# Reshaping a nanobody against an archaeal aminotransferase

The target is a pyridoxal phosphate-dependent enzyme of the class III aminotransferase fold from a Candidatus Poseidoniales archaeon, possibly just one domain of it. The site consists of two helical stretches and their neighbouring loops.

Target sequence: MTTNPRALETAVAVLGQITPELRTNIRERGNELVEKLTALAEKMPEIILKVQGTGLLCSAELDPETHQVVGFGQVEELCRTMGLGIIHGGKNALRFTPHFGITSEEIDLIIEIVERALIFHANDNS

Starting nanobody: QVQLQESGGGLVQPGGSLRLSCAASGTDIENYIMGWYRQAPGKERELVASINSTGNTLYAESVEGRFTISRDNVKNTLYLQMNSLKPEDTAMYYCRDFSGGSWGQGTQVTVSS

Numbering runs sequentially along each chain, not by an antibody scheme. One target helix presents Glu77, Leu78, Thr81 and Met82, with Phe72 and Gly73 in a nearby loop. The other presents residues from Arg116 to Asn125, including Phe120 and Asp124. The binder meets them with its framework and its three variable loops, CDR1 to CDR3. All structures and outcomes here are computed predictions, not experimental measurements.

## 1. S50A + L58T + F98L

In the starting design, binder Ser50 rests on target Phe120, Leu58 on target Leu78, Thr81, Met82 and Phe120, and Phe98 on target Gly73. Once S50A + L58T + F98L is made, the predicted interaction is severely undermined, and no reliable pose emerges. Shorter, polar threonine may cover the hydrophobic patch poorly, but the three effects cannot be separated.

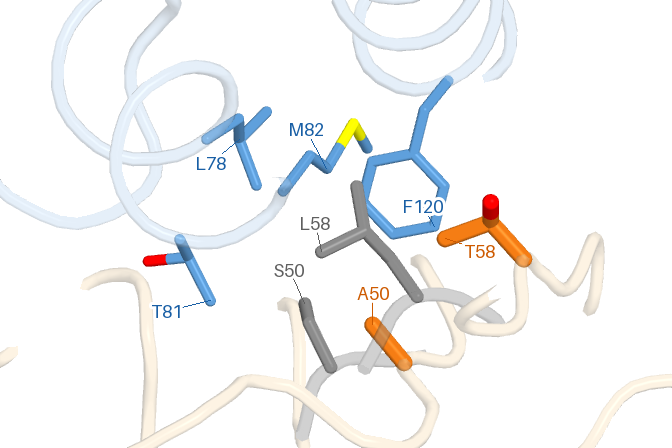
L58T and S50A near target Leu78, Thr81, Met82 and Phe120, with old side chains gray, new ones orange and target residues blue. These views use one predicted model apiece and draw its polar contacts as dashes; the text counts only contacts that most of the models share.

## 2. S53Q

Binder Ser53, in CDR2, only grazes target Asn123 and Asp124. Under S53Q, interaction is predicted to be strongly disfavoured. The binder cannot be placed with confidence, and such faint original contacts do not explain why.

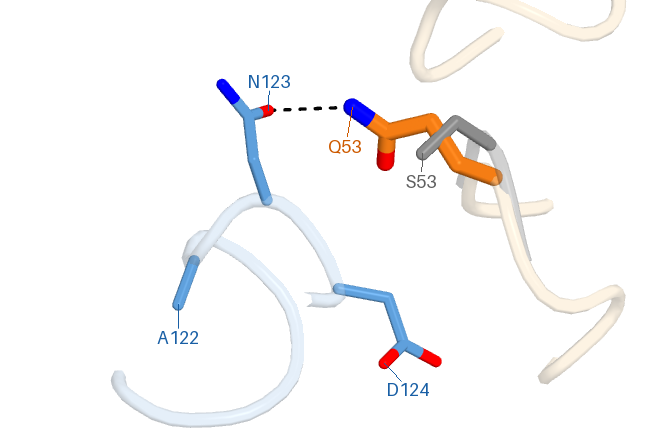
S53Q beside target Ala122, Asn123 and Asp124.

## 3. N52F + L58Y + F98Y

Binder Asn52 lies against target Phe120 and hydrogen-bonds to its backbone. Leu58 covers the target's hydrophobic patch, and Phe98 meets target Gly73. Upon N52F + L58Y + F98Y, the modelled complex forms far less readily, with no dependable pose. Crowding by larger side chains is plausible, although no single edit can be blamed. The starting design remains the running best.

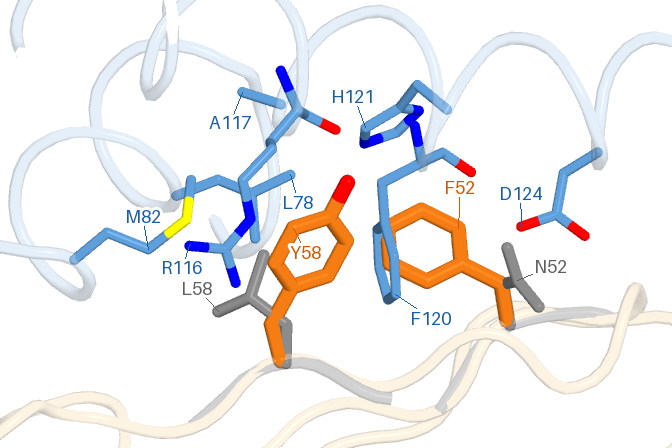
L58Y and N52F laid onto the earlier design's pose, near target Leu78, Met82, Phe120 and Asp124.

## 4. I33R + S53K

Binder Ile33, in CDR1, contacts target Phe120, His121 and Asp124, while Ser53 skims target Asn123 and Asp124. The I33R + S53K design shows improved predicted binding and becomes the running best.

Arg33 still lies against target Phe120 and His121 and adds a hydrogen bond to the target's Gly73 backbone. Lys53 merely brushes target Asn123 and Asn125, and binder Phe98 gains contact with target Phe72. Arginine's reach from helix to loop may help, though the edits share the credit.

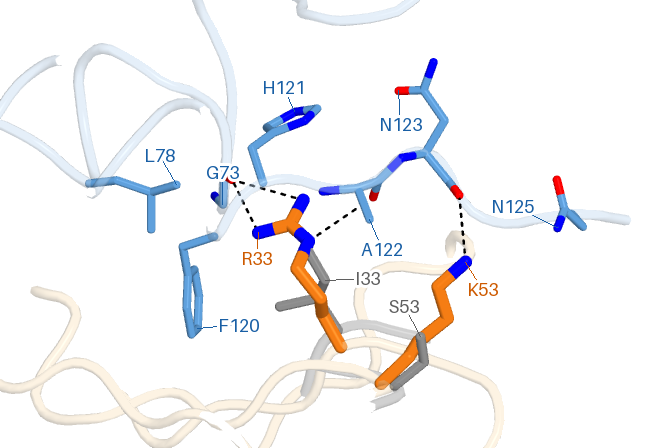
I33R and S53K with target Gly73, Phe120, His121, Asn123 and Asn125.

## 5. R33Y + S99N

Binder Arg33 spans target Gly73, Phe120 and His121, while Ser99 in CDR3 has no stable partner. The model says R33Y + S99N leaves the interface about as strong, so the running best stands. Tyr33 keeps the bond to target Gly73 and packs against it and Phe120, while Asn99 stays free. Tyrosine seems able to bridge the same gap as arginine.

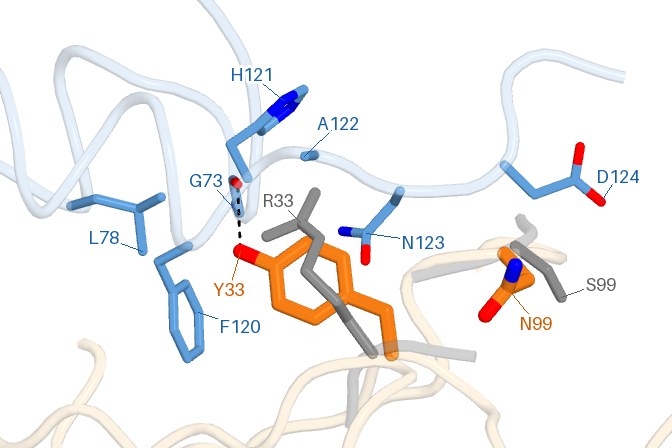
R33Y and S99N with target Gly73, Phe120, His121 and Asp124.

## 6. S50F + G100Y

Binder Ser50, in CDR2, sits against target Phe120, and Gly100 in CDR3 makes no lasting contact. Carrying S50F + G100Y, the binder is expected to attach far less firmly.

Phe50 still touches target Phe120, and Tyr100 finds no partner. Binder Asn52 gains contact with target Asp124, but binder Tyr37 and Asn52 lose their hydrogen bonds to the target backbone, and Leu58 leaves target Leu78. A ring at position 50 may push its neighbours out of place.

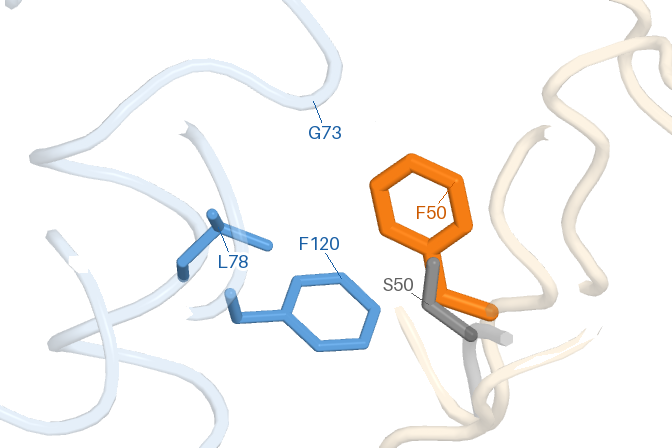
S50F with target Gly73, Leu78 and Phe120.

## 7. Y32G + N52V

Binder Tyr32, in CDR1, has no steady partner, whereas Asn52 bonds to the backbone of target Phe120. Once Y32G + N52V is made, the predicted interaction is roughly preserved, and the running best is unchanged. Gly32 remains unengaged. Val52 cannot make the hydrogen bond but lies against target Phe120, Asn123 and Asp124, which may compensate.

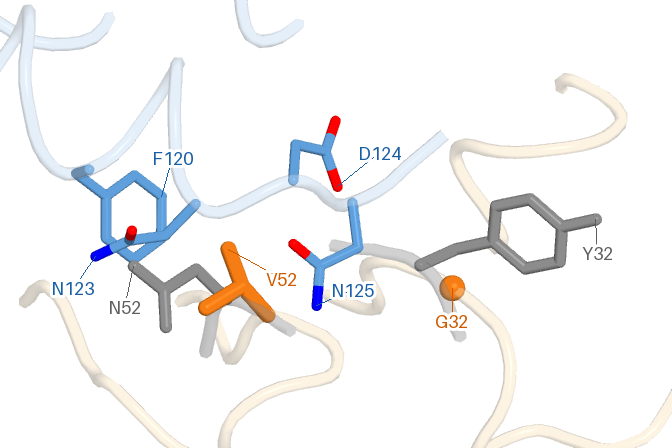
N52V and Y32G with target Phe120, Asn123, Asp124 and Asn125.

## 8. L58F

Binder Leu58, in CDR2, nestles among target Leu78, Thr81, Met82 and Phe120. Under L58F, interaction is predicted to be heavily disfavoured, and no trustworthy pose remains. Both side chains are hydrophobic, so this isolated edit suggests that the patch selects for shape, fitting a branched chain better than a flat ring.

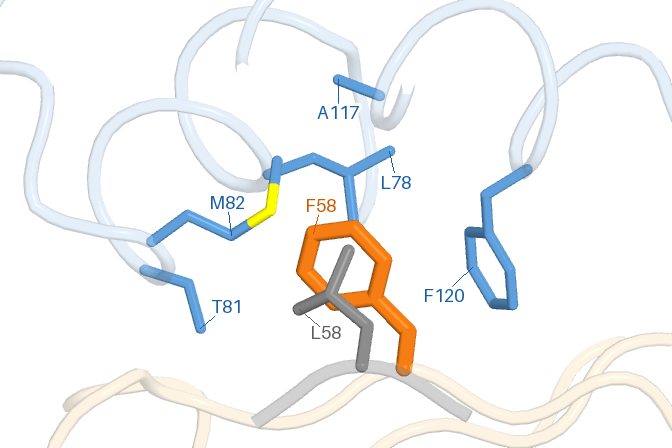
L58F among target Leu78, Thr81, Met82 and Phe120.

## 9. S50W + K53S

Binder Ser50 contacts target Phe120, and Lys53 lightly touches target Asn123 and Asn125. Upon S50W + K53S, the modelled complex forms much less readily and has no clear pose. The starting design accommodates serine at 53, so tryptophan's bulk is the likelier cause, though it is not tested alone.

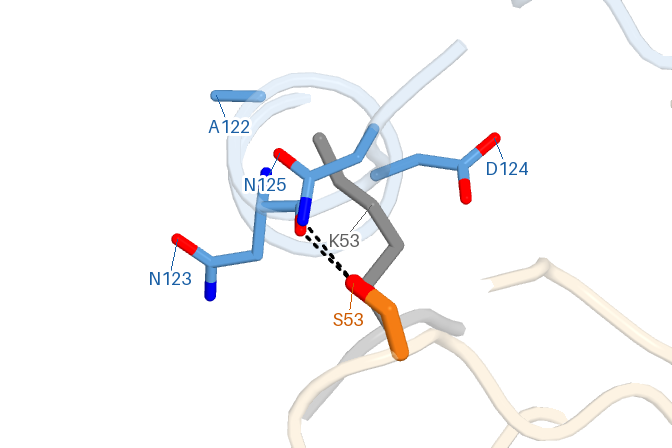
K53S beside target Ala122, Asn123, Asp124 and Asn125.

## 10. F98H

Binder Phe98, in CDR3, leans on target Phe72 and Gly73. The F98H design shows reduced predicted binding. His98 makes only glancing contact with target Phe72, Gln74 and Asp124. Its smaller, more polar ring is probably a poorer partner for the target's phenylalanine.

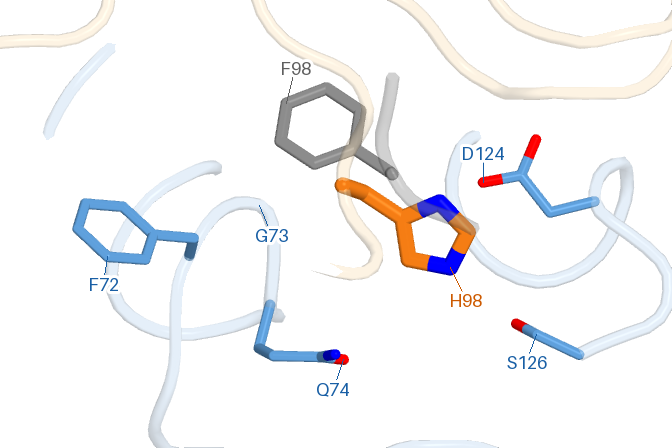
F98H with target Phe72, Gly73, Gln74 and Asp124.

## 11. T57V

Binder Thr57, in CDR2, hardly reaches target Phe120. The model says T57V leaves the interface essentially intact, and the running best keeps threonine. Val57 is just as marginal, so exchanging a hydroxyl for a methyl group apparently matters little here.

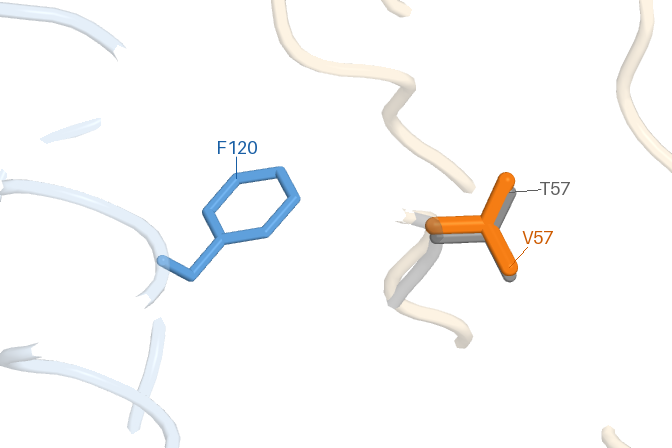
T57V near target Phe120.

## 12. I51L + F98L

Binder Ile51, in CDR2, grazes target Phe120, while Phe98 covers target Phe72 and Gly73. Carrying I51L + F98L, the binder is expected to attach less firmly. Leu51 stays peripheral, and Leu98 settles against target Gly73 and Phe120. As with histidine, packing on target Phe72 is lost, which may explain the decline, although I51L could contribute.

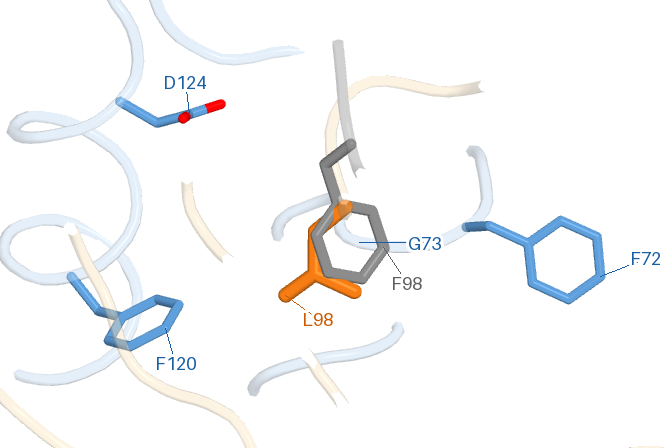
F98L with target Phe72, Gly73, Phe120 and Asp124.

## 13. R96V

Binder Arg96, in CDR3, lies against target Phe72. Once R96V is made, the predicted interaction is strengthened, and this design becomes the running best.

Val96 keeps that contact, probably suiting the ring without the cost of partly burying a charge. Elsewhere, binder Lys53 bonds to the backbone of target Asp124, Asn56 bonds to target Asn123, and Glu61 meets target Gly83. Binder Tyr37 loses its bond to target Gly73 and Leu47 leaves target Glu77, suggesting a small shift of the whole binder.

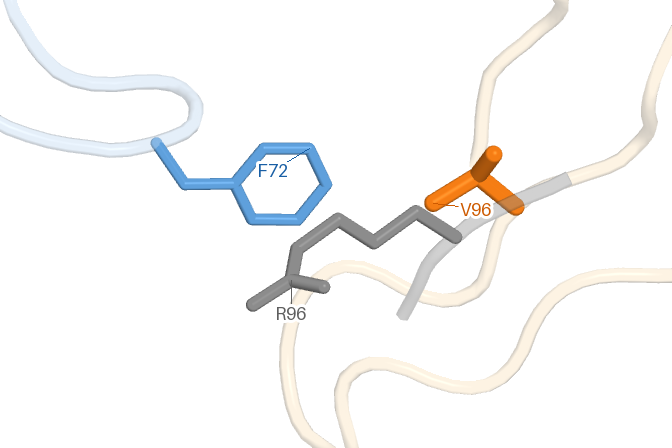
R96V beside target Phe72.

## 14. D28S + N56M + F98I

Binder Asp28, in CDR1, has no stable contact. Asn56 in CDR2 bonds to target Asn123, and Phe98 rests on target Phe72 and Gly73. Under D28S + N56M + F98I, interaction is predicted to be favoured, and all three edits enter the running best.

Met56 trades the hydrogen bond for packing against target Ile119 and Phe120, Ile98 retains target Phe72, and Ser28 stays free. Binder Thr54 gains contact with target Asn123, while binder Glu64 loses a salt bridge to target Arg116. Wider hydrophobic coverage is a plausible reason, but no edit is isolated.

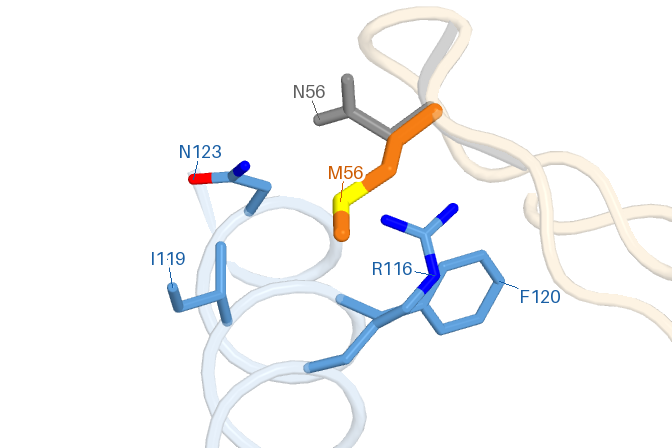
N56M with target Arg116, Ile119, Phe120 and Asn123.

## 15. R33K + N52H + L58I

Binder Arg33 now bonds to target Gly73 and His121, touches Phe120 and forms a salt bridge with Asp124. Binder Asn52 bonds to the target's Phe120 backbone, and Leu58 fills the hydrophobic patch. Upon R33K + N52H + L58I, the modelled complex forms less readily.

Lys33 keeps the salt bridge but loses target His121. His52 bonds to target Asp124 instead of Phe120, and Ile58 misses target Thr81. These small losses may together outweigh the new bonds.

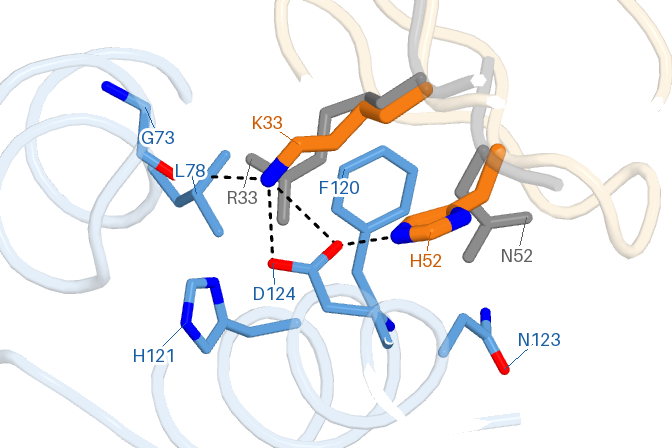
R33K and N52H with target Gly73, Phe120, His121 and Asp124.

## 16. R33Y + S50F + L58F

Binder Arg33, Ser50 and Leu58 surround target Phe120, with the arginine also engaging target Gly73, His121 and Asp124. The R33Y + S50F + L58F design shows greatly reduced predicted binding.

Tyr33 and Phe50 both spread onto target Gly73 and Leu78, but the salt bridge disappears and Phe58 no longer reaches Leu78. Binder Asn52, Thr54 and Met56 lose contact with target Asp124, Asn123 and Ile119, respectively. Despite some gains elsewhere, the rings probably wedge part of CDR2 off the helix.

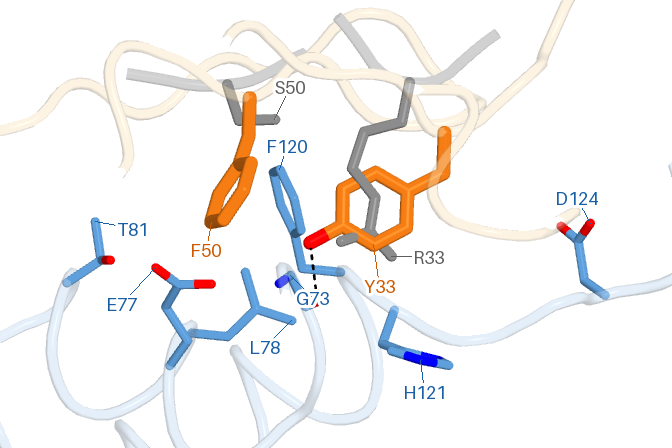
R33Y and S50F with target Gly73, Glu77, Leu78, Phe120 and His121.

## 17. S99K

Binder Ser99 now just brushes target Asp124. The model says S99K leaves interface strength about the same, so the edit is not carried forward. Lys99 forms a salt bridge with target Asp124 and bonds to its backbone. Binder Arg33 already pairs with that aspartate, so another charge may only repay the cost of shedding water.

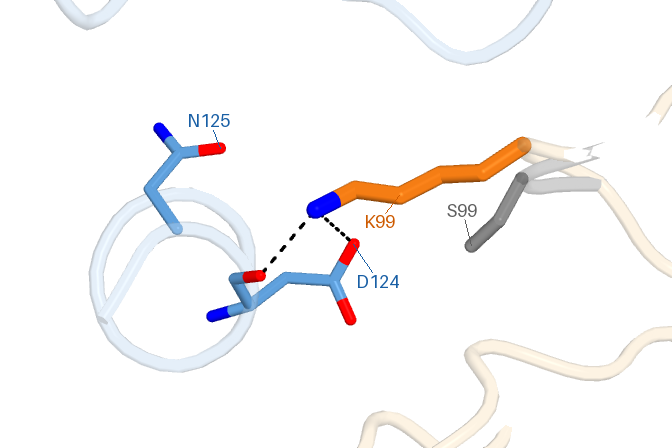
S99K beside target Asp124 and Asn125.

## 18. R33Y + M56I + I98Y

Binder Arg33 links target Gly73 to His121 and Asp124, Met56 covers target Ile119 and Phe120, and Ile98 meets target Phe72. Carrying R33Y + M56I + I98Y, the binder is expected to attach much less firmly.

Tyr33 gives up the salt bridge and the bond to target His121, Ile56 only skims target Phe120 and Asn123, and Tyr98 contacts target Phe72 and Gly73. Since tyrosine at 33 is tolerated in design 5, lost reach at 56 or the hydroxyl at 98 may matter more.

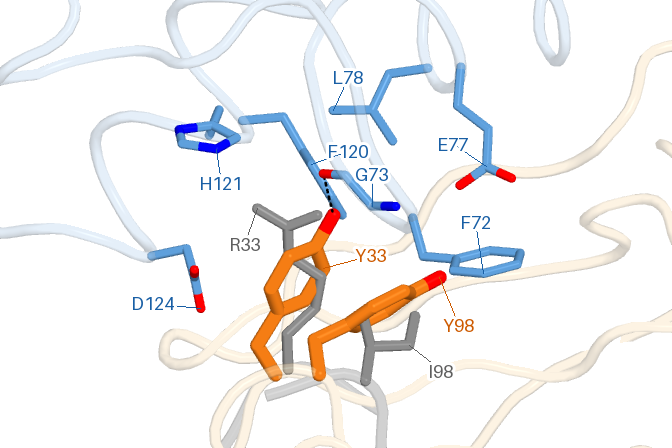
R33Y and I98Y with target Phe72, Gly73, Phe120, His121 and Asp124.

## 19. N52W

Binder Asn52 touches target Phe120 and Asp124 and bonds to the Phe120 backbone. Once N52W is made, the predicted interaction is sharply undermined. Trp52 keeps that bond, adds one to target Asp124, and reaches target Leu78 and Asn123. However, binder Arg33 and Ser50 come off target Phe120, and Thr54 off target Asn123. The large ring seems to gain its contacts at its neighbours' expense.

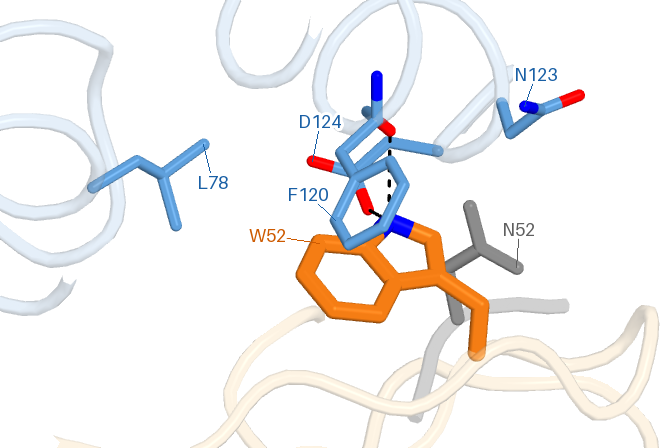
N52W with target Leu78, Phe120, Asn123 and Asp124.

## What this target wants from a binder

The best overall is design 14, which carries D28S + I33R + S53K + N56M + R96V + F98I. Its predicted binding is far better than the starting design's, and its interface is modelled with confidence.

Final sequence: QVQLQESGGGLVQPGGSLRLSCAASGTSIENYRMGWYRQAPGKERELVASINKTGMTLYAESVEGRFTISRDNVKNTLYLQMNSLKPEDTAMYYCVDISGGSWGQGTQVTVSS

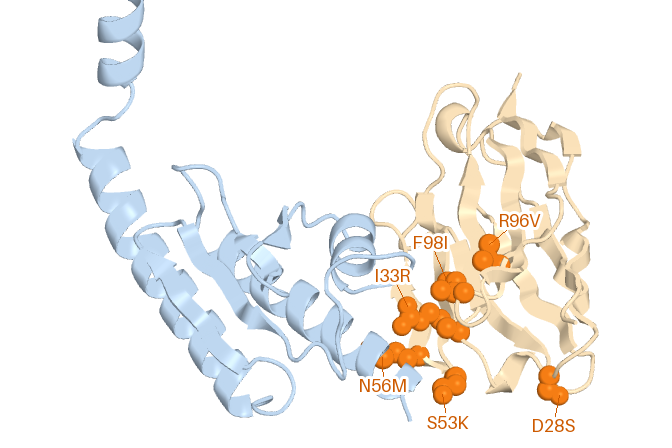
The whole final complex, with the target pale blue, the binder pale orange and side chains that differ from the start as orange spheres.

The predictions favour a binder that fits closely around the target's Phe72 and Phe120. At Phe72, they favour compact hydrophobic side chains, binder Val96 and Ile98, beside framework Tyr37 and Trp103. Around Phe120, they favour leucine at binder position 58, small Ser50, a modest side chain such as asparagine or valine at 52, and probably the long, flexible Met56.

Polar contacts frame this core. Binder position 33 suits a long hydrogen-bond donor that reaches target Gly73, with arginine also engaging target His121 and Asp124. Binder Tyr37 bonds to target Glu77, and binder Glu61 pairs backbone to backbone with target Thr81.

The predictions disfavour phenylalanine at binder position 58, tryptophan at 52, histidine at 98 and, for unclear reasons, glutamine at 53. Rings at 50 also fare badly, though they appear only alongside other edits. Above all, the predictions favour preserving the shared fit around target Phe120 over adding contacts through one bulky side chain.